Redesigning a minibinder against a GNAT family acetyltransferase

Our target was an acetyltransferase of the GNAT family from Eubacteriales, or possibly a single domain of that protein. Its site combined a helical surface, where hydrophobic side chains lay among polar and charged ones, with neighbouring strands and loops.

The target sequence was: MGFVLETERLILRGWRDEDAPSLFKYASDERIGPVAGWLPHKDINYSRAVIRTIFAKDEVYAICIKGGGGNPVGSIGLTLKGSPERPLEEASAELGYWIGYPFWNHGYVTEAVKELMRHGFEDLGLETIVCGYFDGNDRSKRVQEKCGFTYRYTNENSNIPMLSEVRVEHMGMITRDEYYSIRLIQG

The starting design, a minibinder of 66 residues with three helices, was: MSRRERRIERLARRYLERLIGDDEAAASMLEAIMAELQADFEGLGGLPTRAQVEEAIDDFDERNRR

Here is the predicted structure of the unmutated complex.
Amino acid sequence: MGFVLETERLILRGWRDEDAPSLFKYASDERIGPVAGWLPHKDINYSRAVIRTIFAKDEVYAICIKGGGGNPVGSIGLTLKGSPERPLEEASAELGYWIGYPFWNHGYVTEAVKELMRHGFEDLGLETIVCGYFDGNDRSKRVQEKCGFTYRYTNENSNIPMLSEVRVEHMGMITRDEYYSIRLIQG
Amino acid sequence: MSRRERRIERLARRYLERLIGDDEAAASMLEAIMAELQADFEGLGGLPTRAQVEEAIDDFDERNRR
């Protein structure tokens, strides 16, 4: 039983088995997965497998629009790399997200990312959050800029085995101090 | 199908069936990731162990949370 997070227009909750049809509906679209580095879901059984494995981890959330019947339209999550209490490495996380094609350009991703940042820094005690975008993905670049991520480095050889590709990936970061500075200014 | 491929498939299927708890869902995921699993073990001097195949699947899950 994980967290349930809430924004003005969104509920972010753990994935459920009954979400498989909604997941398949959007994740089967060829405009979604390949942009994010994964294959379109081929059938509902694959989507069910994803829910039970890849999405069955701490801090992976189904994005649900309030008033939309409770069916998810995308995914957002933090892949944790350490903790303040047990640091073999700095407490950090990598942010990842995608949203169904009909919901692009509505500010939903930016809204979800801001809540995941709040949660990561305020609830989980993270020191840094990182987020990559593949070269040419202007939408994701714009989302990161709106949320206060700053560019740090480029991985010229980001391997995407599922697509048999190597891509250029730009890595952004926001630190705990930067997050709280932005929060104080923007109130 | 080669001896290496058959071993990878058998071990992966068993692990995925245990993780997922649904044979059709496990079969669908296995089909999607089998080429990647085979690539992970190219150049290995012998047959992969159960632990090596399971670790490769766990690594796949982590890489694909985007």

All the structures and changes in binding that follow were computed, and none was measured. At the outset, the binder's first two helices rested against the target's stretch from K42 to T53, while its third helix and tail reached target residues including I54, E94 and M162. Each step made one or two replacements in the running best and was judged against it.

Step 1. In the model, E24V, in the second helix, appeared to leave the binder worse at binding the target. The glutamate had only grazed target N45, whereas the valine packed against it, and binder R65 gained a contact with target T79. Those added contacts did not explain the loss, and the starting design remained the running best.

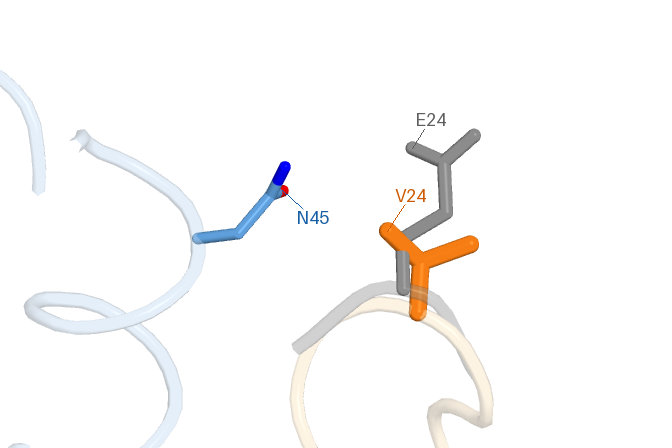
E24V beside target N45, with the old side chain in gray, the new one in orange and the target's residue in blue. These views use one predicted model apiece and draw its polar contacts as dashes; some don't hold up in repeat predictions, and the text doesn't count them.

Step 2. E17L, in the first helix, seemed to leave the predicted affinity higher. Neither side chain made a lasting contact with the target, so the interface offered no direct explanation. Leucine suits a helix and may have steadied the binder's own fold. E17L was carried forward.

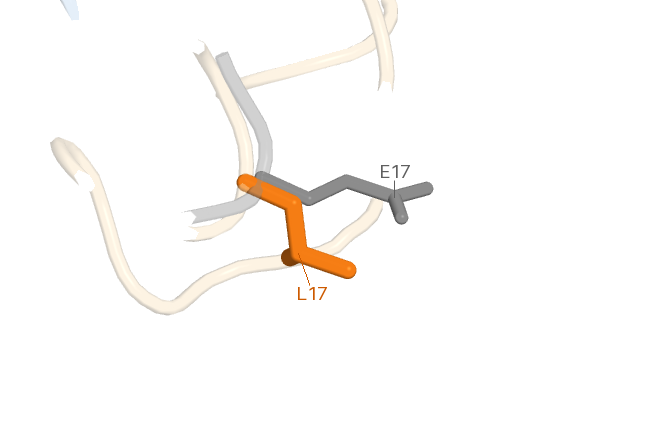
E17L, with no target residue near enough to be drawn.

Step 3. S28D, in the second helix, was a large predicted loss for binding. The serine had nestled against target N45 and Y46, making hydrogen bonds to D43 and to the backbone of Y46. With aspartate there, the binder could not be placed with confidence. A larger, negatively charged group was probably a poor fit so close to the target's acidic D43, and the serine stayed.

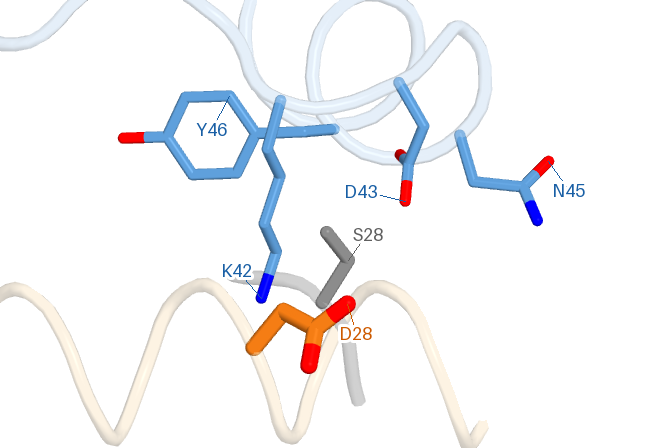
S28D with target K42, D43, N45 and Y46.

Step 4. For E31Y+R66S, the prediction was a binder far looser than the running best. Binder E31, in the second helix, had formed a salt bridge with target K42, and R66, at the tip of the tail, had formed one with target E94. Both charges were removed, and the variant had no reliable pose. The blame could not be divided between the replacements, and neither was kept.

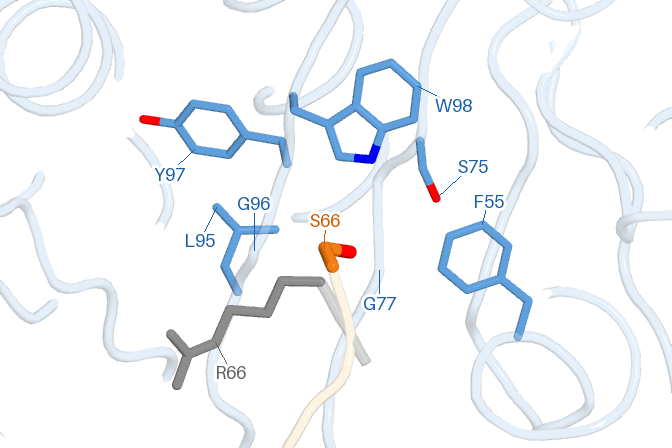
R66S with target residues including F55, G77, G96 and W98.

Step 5. The binder carrying R66N roughly matched the running best in modelled binding. The asparagine packed against target G96 in place of the arginine's salt bridge to E94, and binder E62 lost its bridge to target K81. This suggested that those charge pairs were dispensable, or that the new packing made up for them. The replacement was not kept.

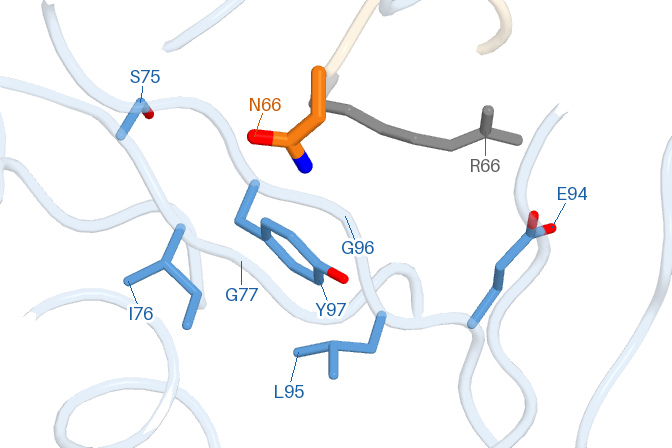
R66N with target residues including G77, E94 and G96.

Step 6. For S28K, the computed result was much weaker binding. No trustworthy pose emerged, so the lysine's contacts were unknown. Since a positive charge had now fared as badly as a negative one, repulsion by target D43 could hardly be the whole story. More likely, serine's small size and its hydrogen bonds to target D43 and Y46 mattered, and it stayed in place.

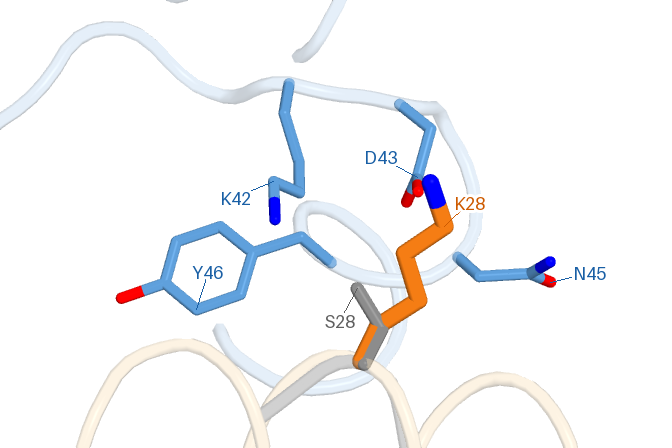
S28K laid onto the earlier design's pose, with target K42, D43, N45 and Y46.

Step 7. In the model, E31F appeared to make the design a poorer binder. The glutamate's salt bridge to target K42 disappeared, and the phenylalanine found no steady partner. An aromatic ring needs a surface to lie against, and this position apparently offered little beyond a flexible lysine. The glutamate was retained.

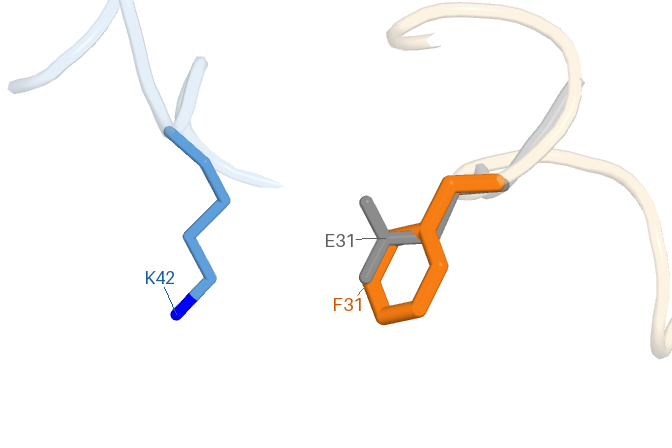
E31F with target K42.

Step 8. M29F, also in the second helix, seemed to lower the expected affinity. The methionine had packed against target Y46, A49 and V50, while the phenylalanine kept Y46 and A49 but exchanged V50 for I54. Binder L19, I20 and E62 also lost contacts with target T53, R52 and K81, respectively. A rigid ring may have disturbed a fit that flexible methionine allowed, and it was not kept.

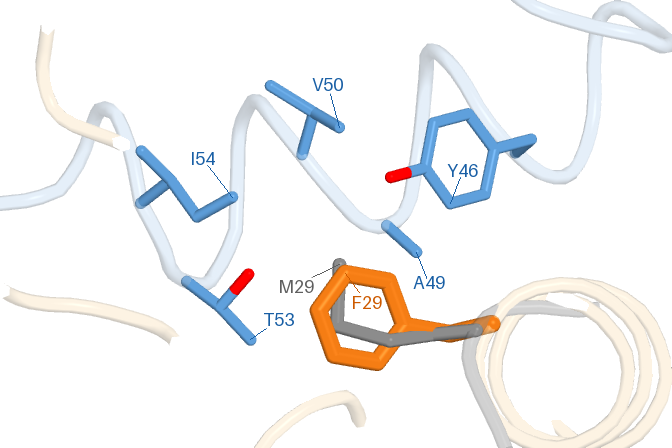
M29F with target Y46, A49, V50, T53 and I54.

Step 9. N64H+R66F, both in the tail, was a predicted gain for binding. Where the asparagine had touched target I54, the histidine lay against M162. The phenylalanine gave up the salt bridge to target E94, settled against V60, I76, G77, L78 and G96, and made a backbone hydrogen bond to W98. Glycines leave a strand's surface exposed, which plausibly suited a flat ring. Elsewhere, binder E62 and R65 lost contacts with target K81 and I54, respectively. Neither replacement was tested alone, so the credit belonged to the pair, and both were carried forward.

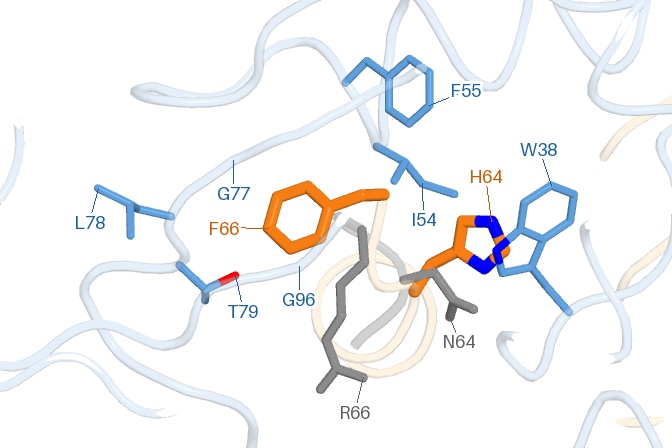
N64H+R66F with target W38, I54, F55, G77, L78, T79 and G96.

Step 10. With D22E+F60Y, the binder was expected to be far looser than the running best. At position 22, in the loop after the first helix, a marginal contact with target R52 became a salt bridge with R48. At position 60, in the third helix, the tyrosine kept the packing against target M162, lost that against I54 and formed a hydrogen bond to Y46. Bringing a hydroxyl into a hydrophobic contact may have been costly, but either replacement could have been responsible. Both were dropped.

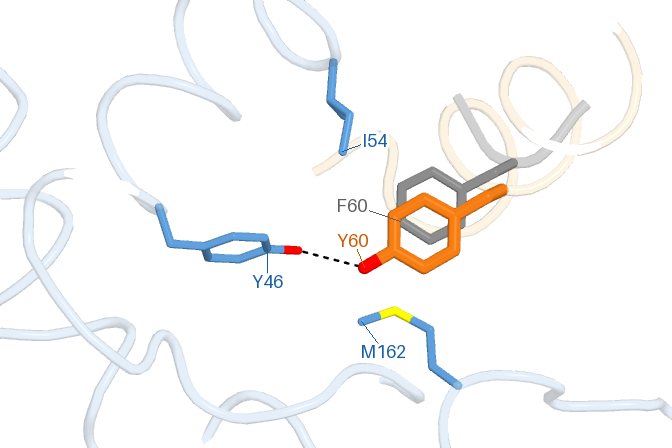
F60Y with target Y46, I54 and M162.

Step 11. The binder carrying A25N, in the second helix, fell far short of the running best in predicted binding. The alanine had sat against target A49, whereas the asparagine touched N45 and R48 instead. Facing alanines let two helices approach closely, and a larger, polar side chain probably spoiled that fit. The alanine stayed.

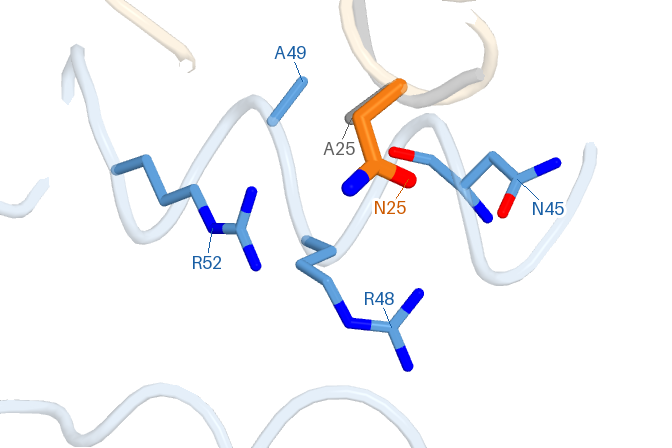
A25N with target N45, R48, A49 and R52.

Step 12. For S28E, the calculation gave much weaker binding. The binder shifted on the target, and the glutamate paired with target R52, abandoning the serine's contacts with D43, N45 and Y46. Binder R63 gained polar contacts with target S158 and E169, and binder F66 a backbone hydrogen bond to target S75. However, binder A25 and E31 lost their partners, target A49 and K42. The new bonds apparently did not compensate for unseating the second helix, and the variant was discarded.

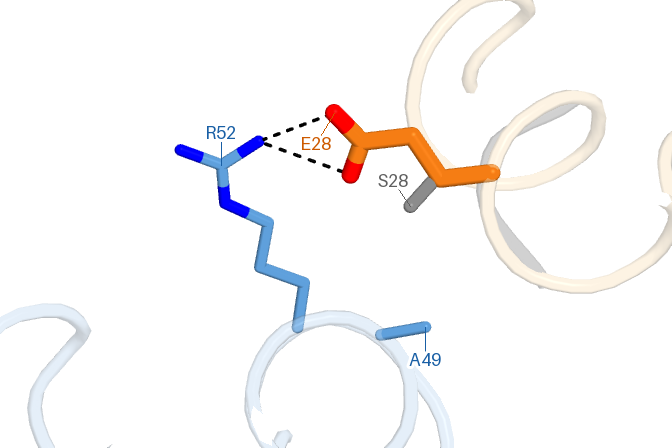
S28E with target A49 and R52, the old binder laid onto the new pose.

Step 13. In the model, S28M appeared to leave the binder worse at binding the target. The pose moved again, with the methionine lying against target R48, A49 and R52. Binder M29 gained target T53 and I54, and binder A32 gained a backbone hydrogen bond to target K42. Meanwhile, binder I20 and A25 both left target A49, and I20 lost its backbone hydrogen bond to target R52. Methionine cost less than the charged residues had, but it suggested that bulk was unwelcome even without charge. Serine was retained.

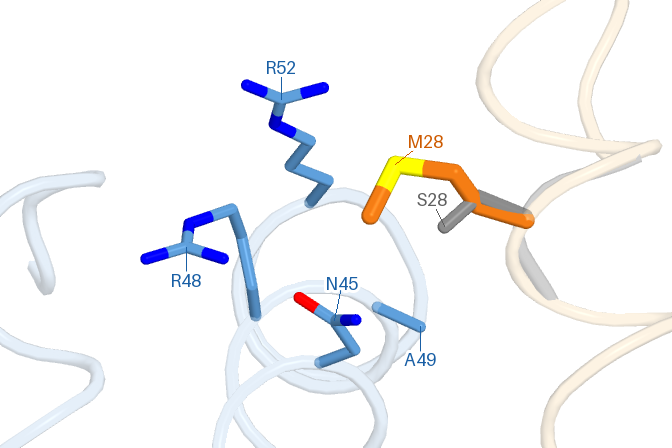
S28M with target N45, R48, A49 and R52, the old binder laid onto the new pose.

Step 14. D61I, in the third helix, seemed to raise the predicted affinity. The aspartate had touched target I54, hydrogen bonded to its backbone and formed a salt bridge with K57. The isoleucine packed against target T53 and I54, and both it and binder E62 made backbone hydrogen bonds to target K57. An uncharged, branched side chain probably suited this patch because it avoided the cost of stripping water from a carboxylate. D61I was carried forward.

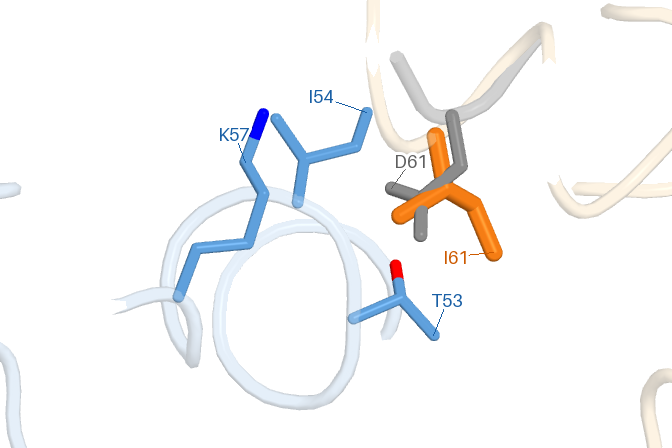
D61I with target T53, I54 and K57.

Step 15. E62S, at the next position along, was about neutral for predicted binding. The glutamate's backbone hydrogen bond to target K57 gave way to a glancing contact with the same residue. That bond apparently contributed little, and the running best was unchanged.

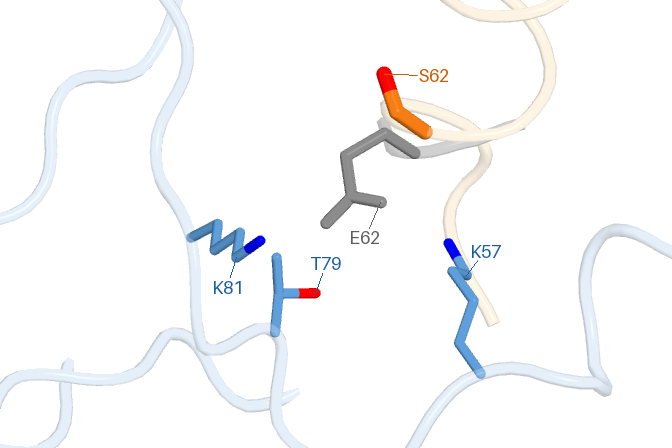
E62S with target K57, T79 and K81.

Step 16. With L19Q, in the first helix, the binder was predicted to be about on par with the running best. The leucine had only brushed target T53, and the glutamine only brushed R52, so this peripheral position seemed to tolerate either. Binder F60 and E62 lost their contacts with target I54 and K57, and binder R65 came near the similarly charged K57, all without evident cost. The leucine stayed.

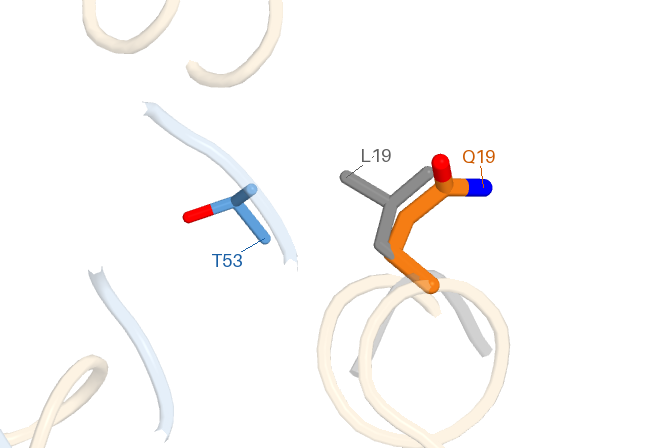
L19Q with target T53.

Step 17. The binder carrying I61T roughly equalled the running best in modelled binding. The threonine still packed against target I54, but lost the T53 contact and the backbone hydrogen bond to K57. Binder F60 and E62 again lost their contacts with target I54 and K57. Threonine is uncharged and branched like isoleucine, so those shared features may have mattered more than the lost contacts. The isoleucine was retained.

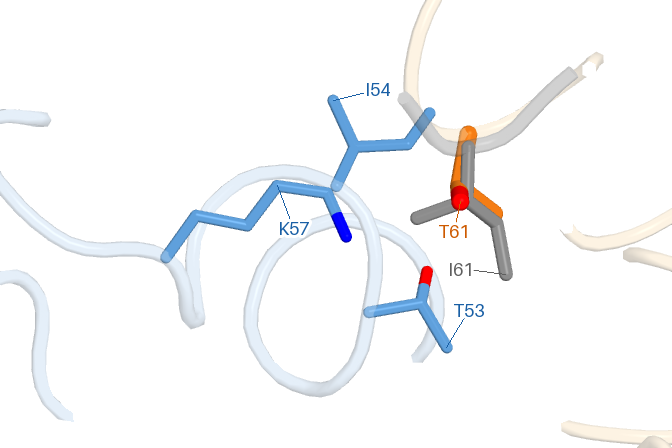
I61T with target T53, I54 and K57.

The best design overall carried E17L+D61I+N64H+R66F. It was predicted to bind far better than the starting design, and its interface was modelled with confidence.

Its sequence was: MSRRERRIERLARRYLLRLIGDDEAAASMLEAIMAELQADFEGLGGLPTRAQVEEAIDDFIERHRF

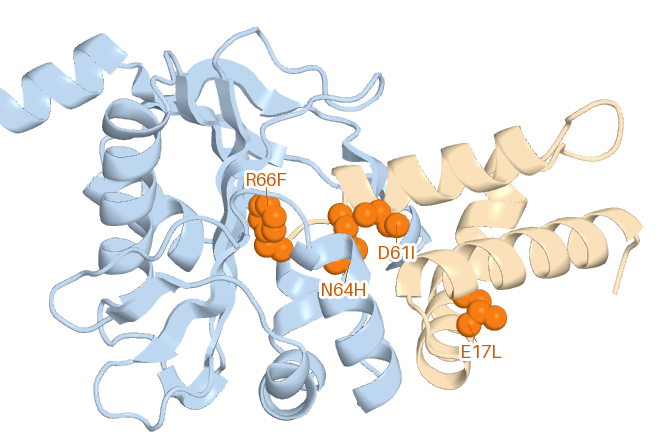
The whole final complex, with the target in pale blue, the binder in pale orange and the side chains changed by E17L+D61I+N64H+R66F as orange spheres.

So what did this target want from a binder? The predictions favored a closely seated second helix, with alanine at 25 against target A49, serine at 28 bonded to target D43 and Y46, flexible methionine at 29 on target Y46, A49 and V50, and glutamate at 31 within reach of target K42. Binder I20 and F60 supplied further hydrophobic packing, although neither was tested alone. At 61, the predictions favored an uncharged, branched side chain against target I54. In the tail, they favored histidine at 64, against target W38, I54 and M162, together with phenylalanine at 66 over target G77 and G96. Leucine at 17 helped without any steady target contact.

The changes to avoid, according to these predictions, were larger side chains at 25 and 28, especially charged ones at 28, and aromatic rings at 29 or 31. A new salt bridge was a poor trade when it came at the expense of that helix's close fit.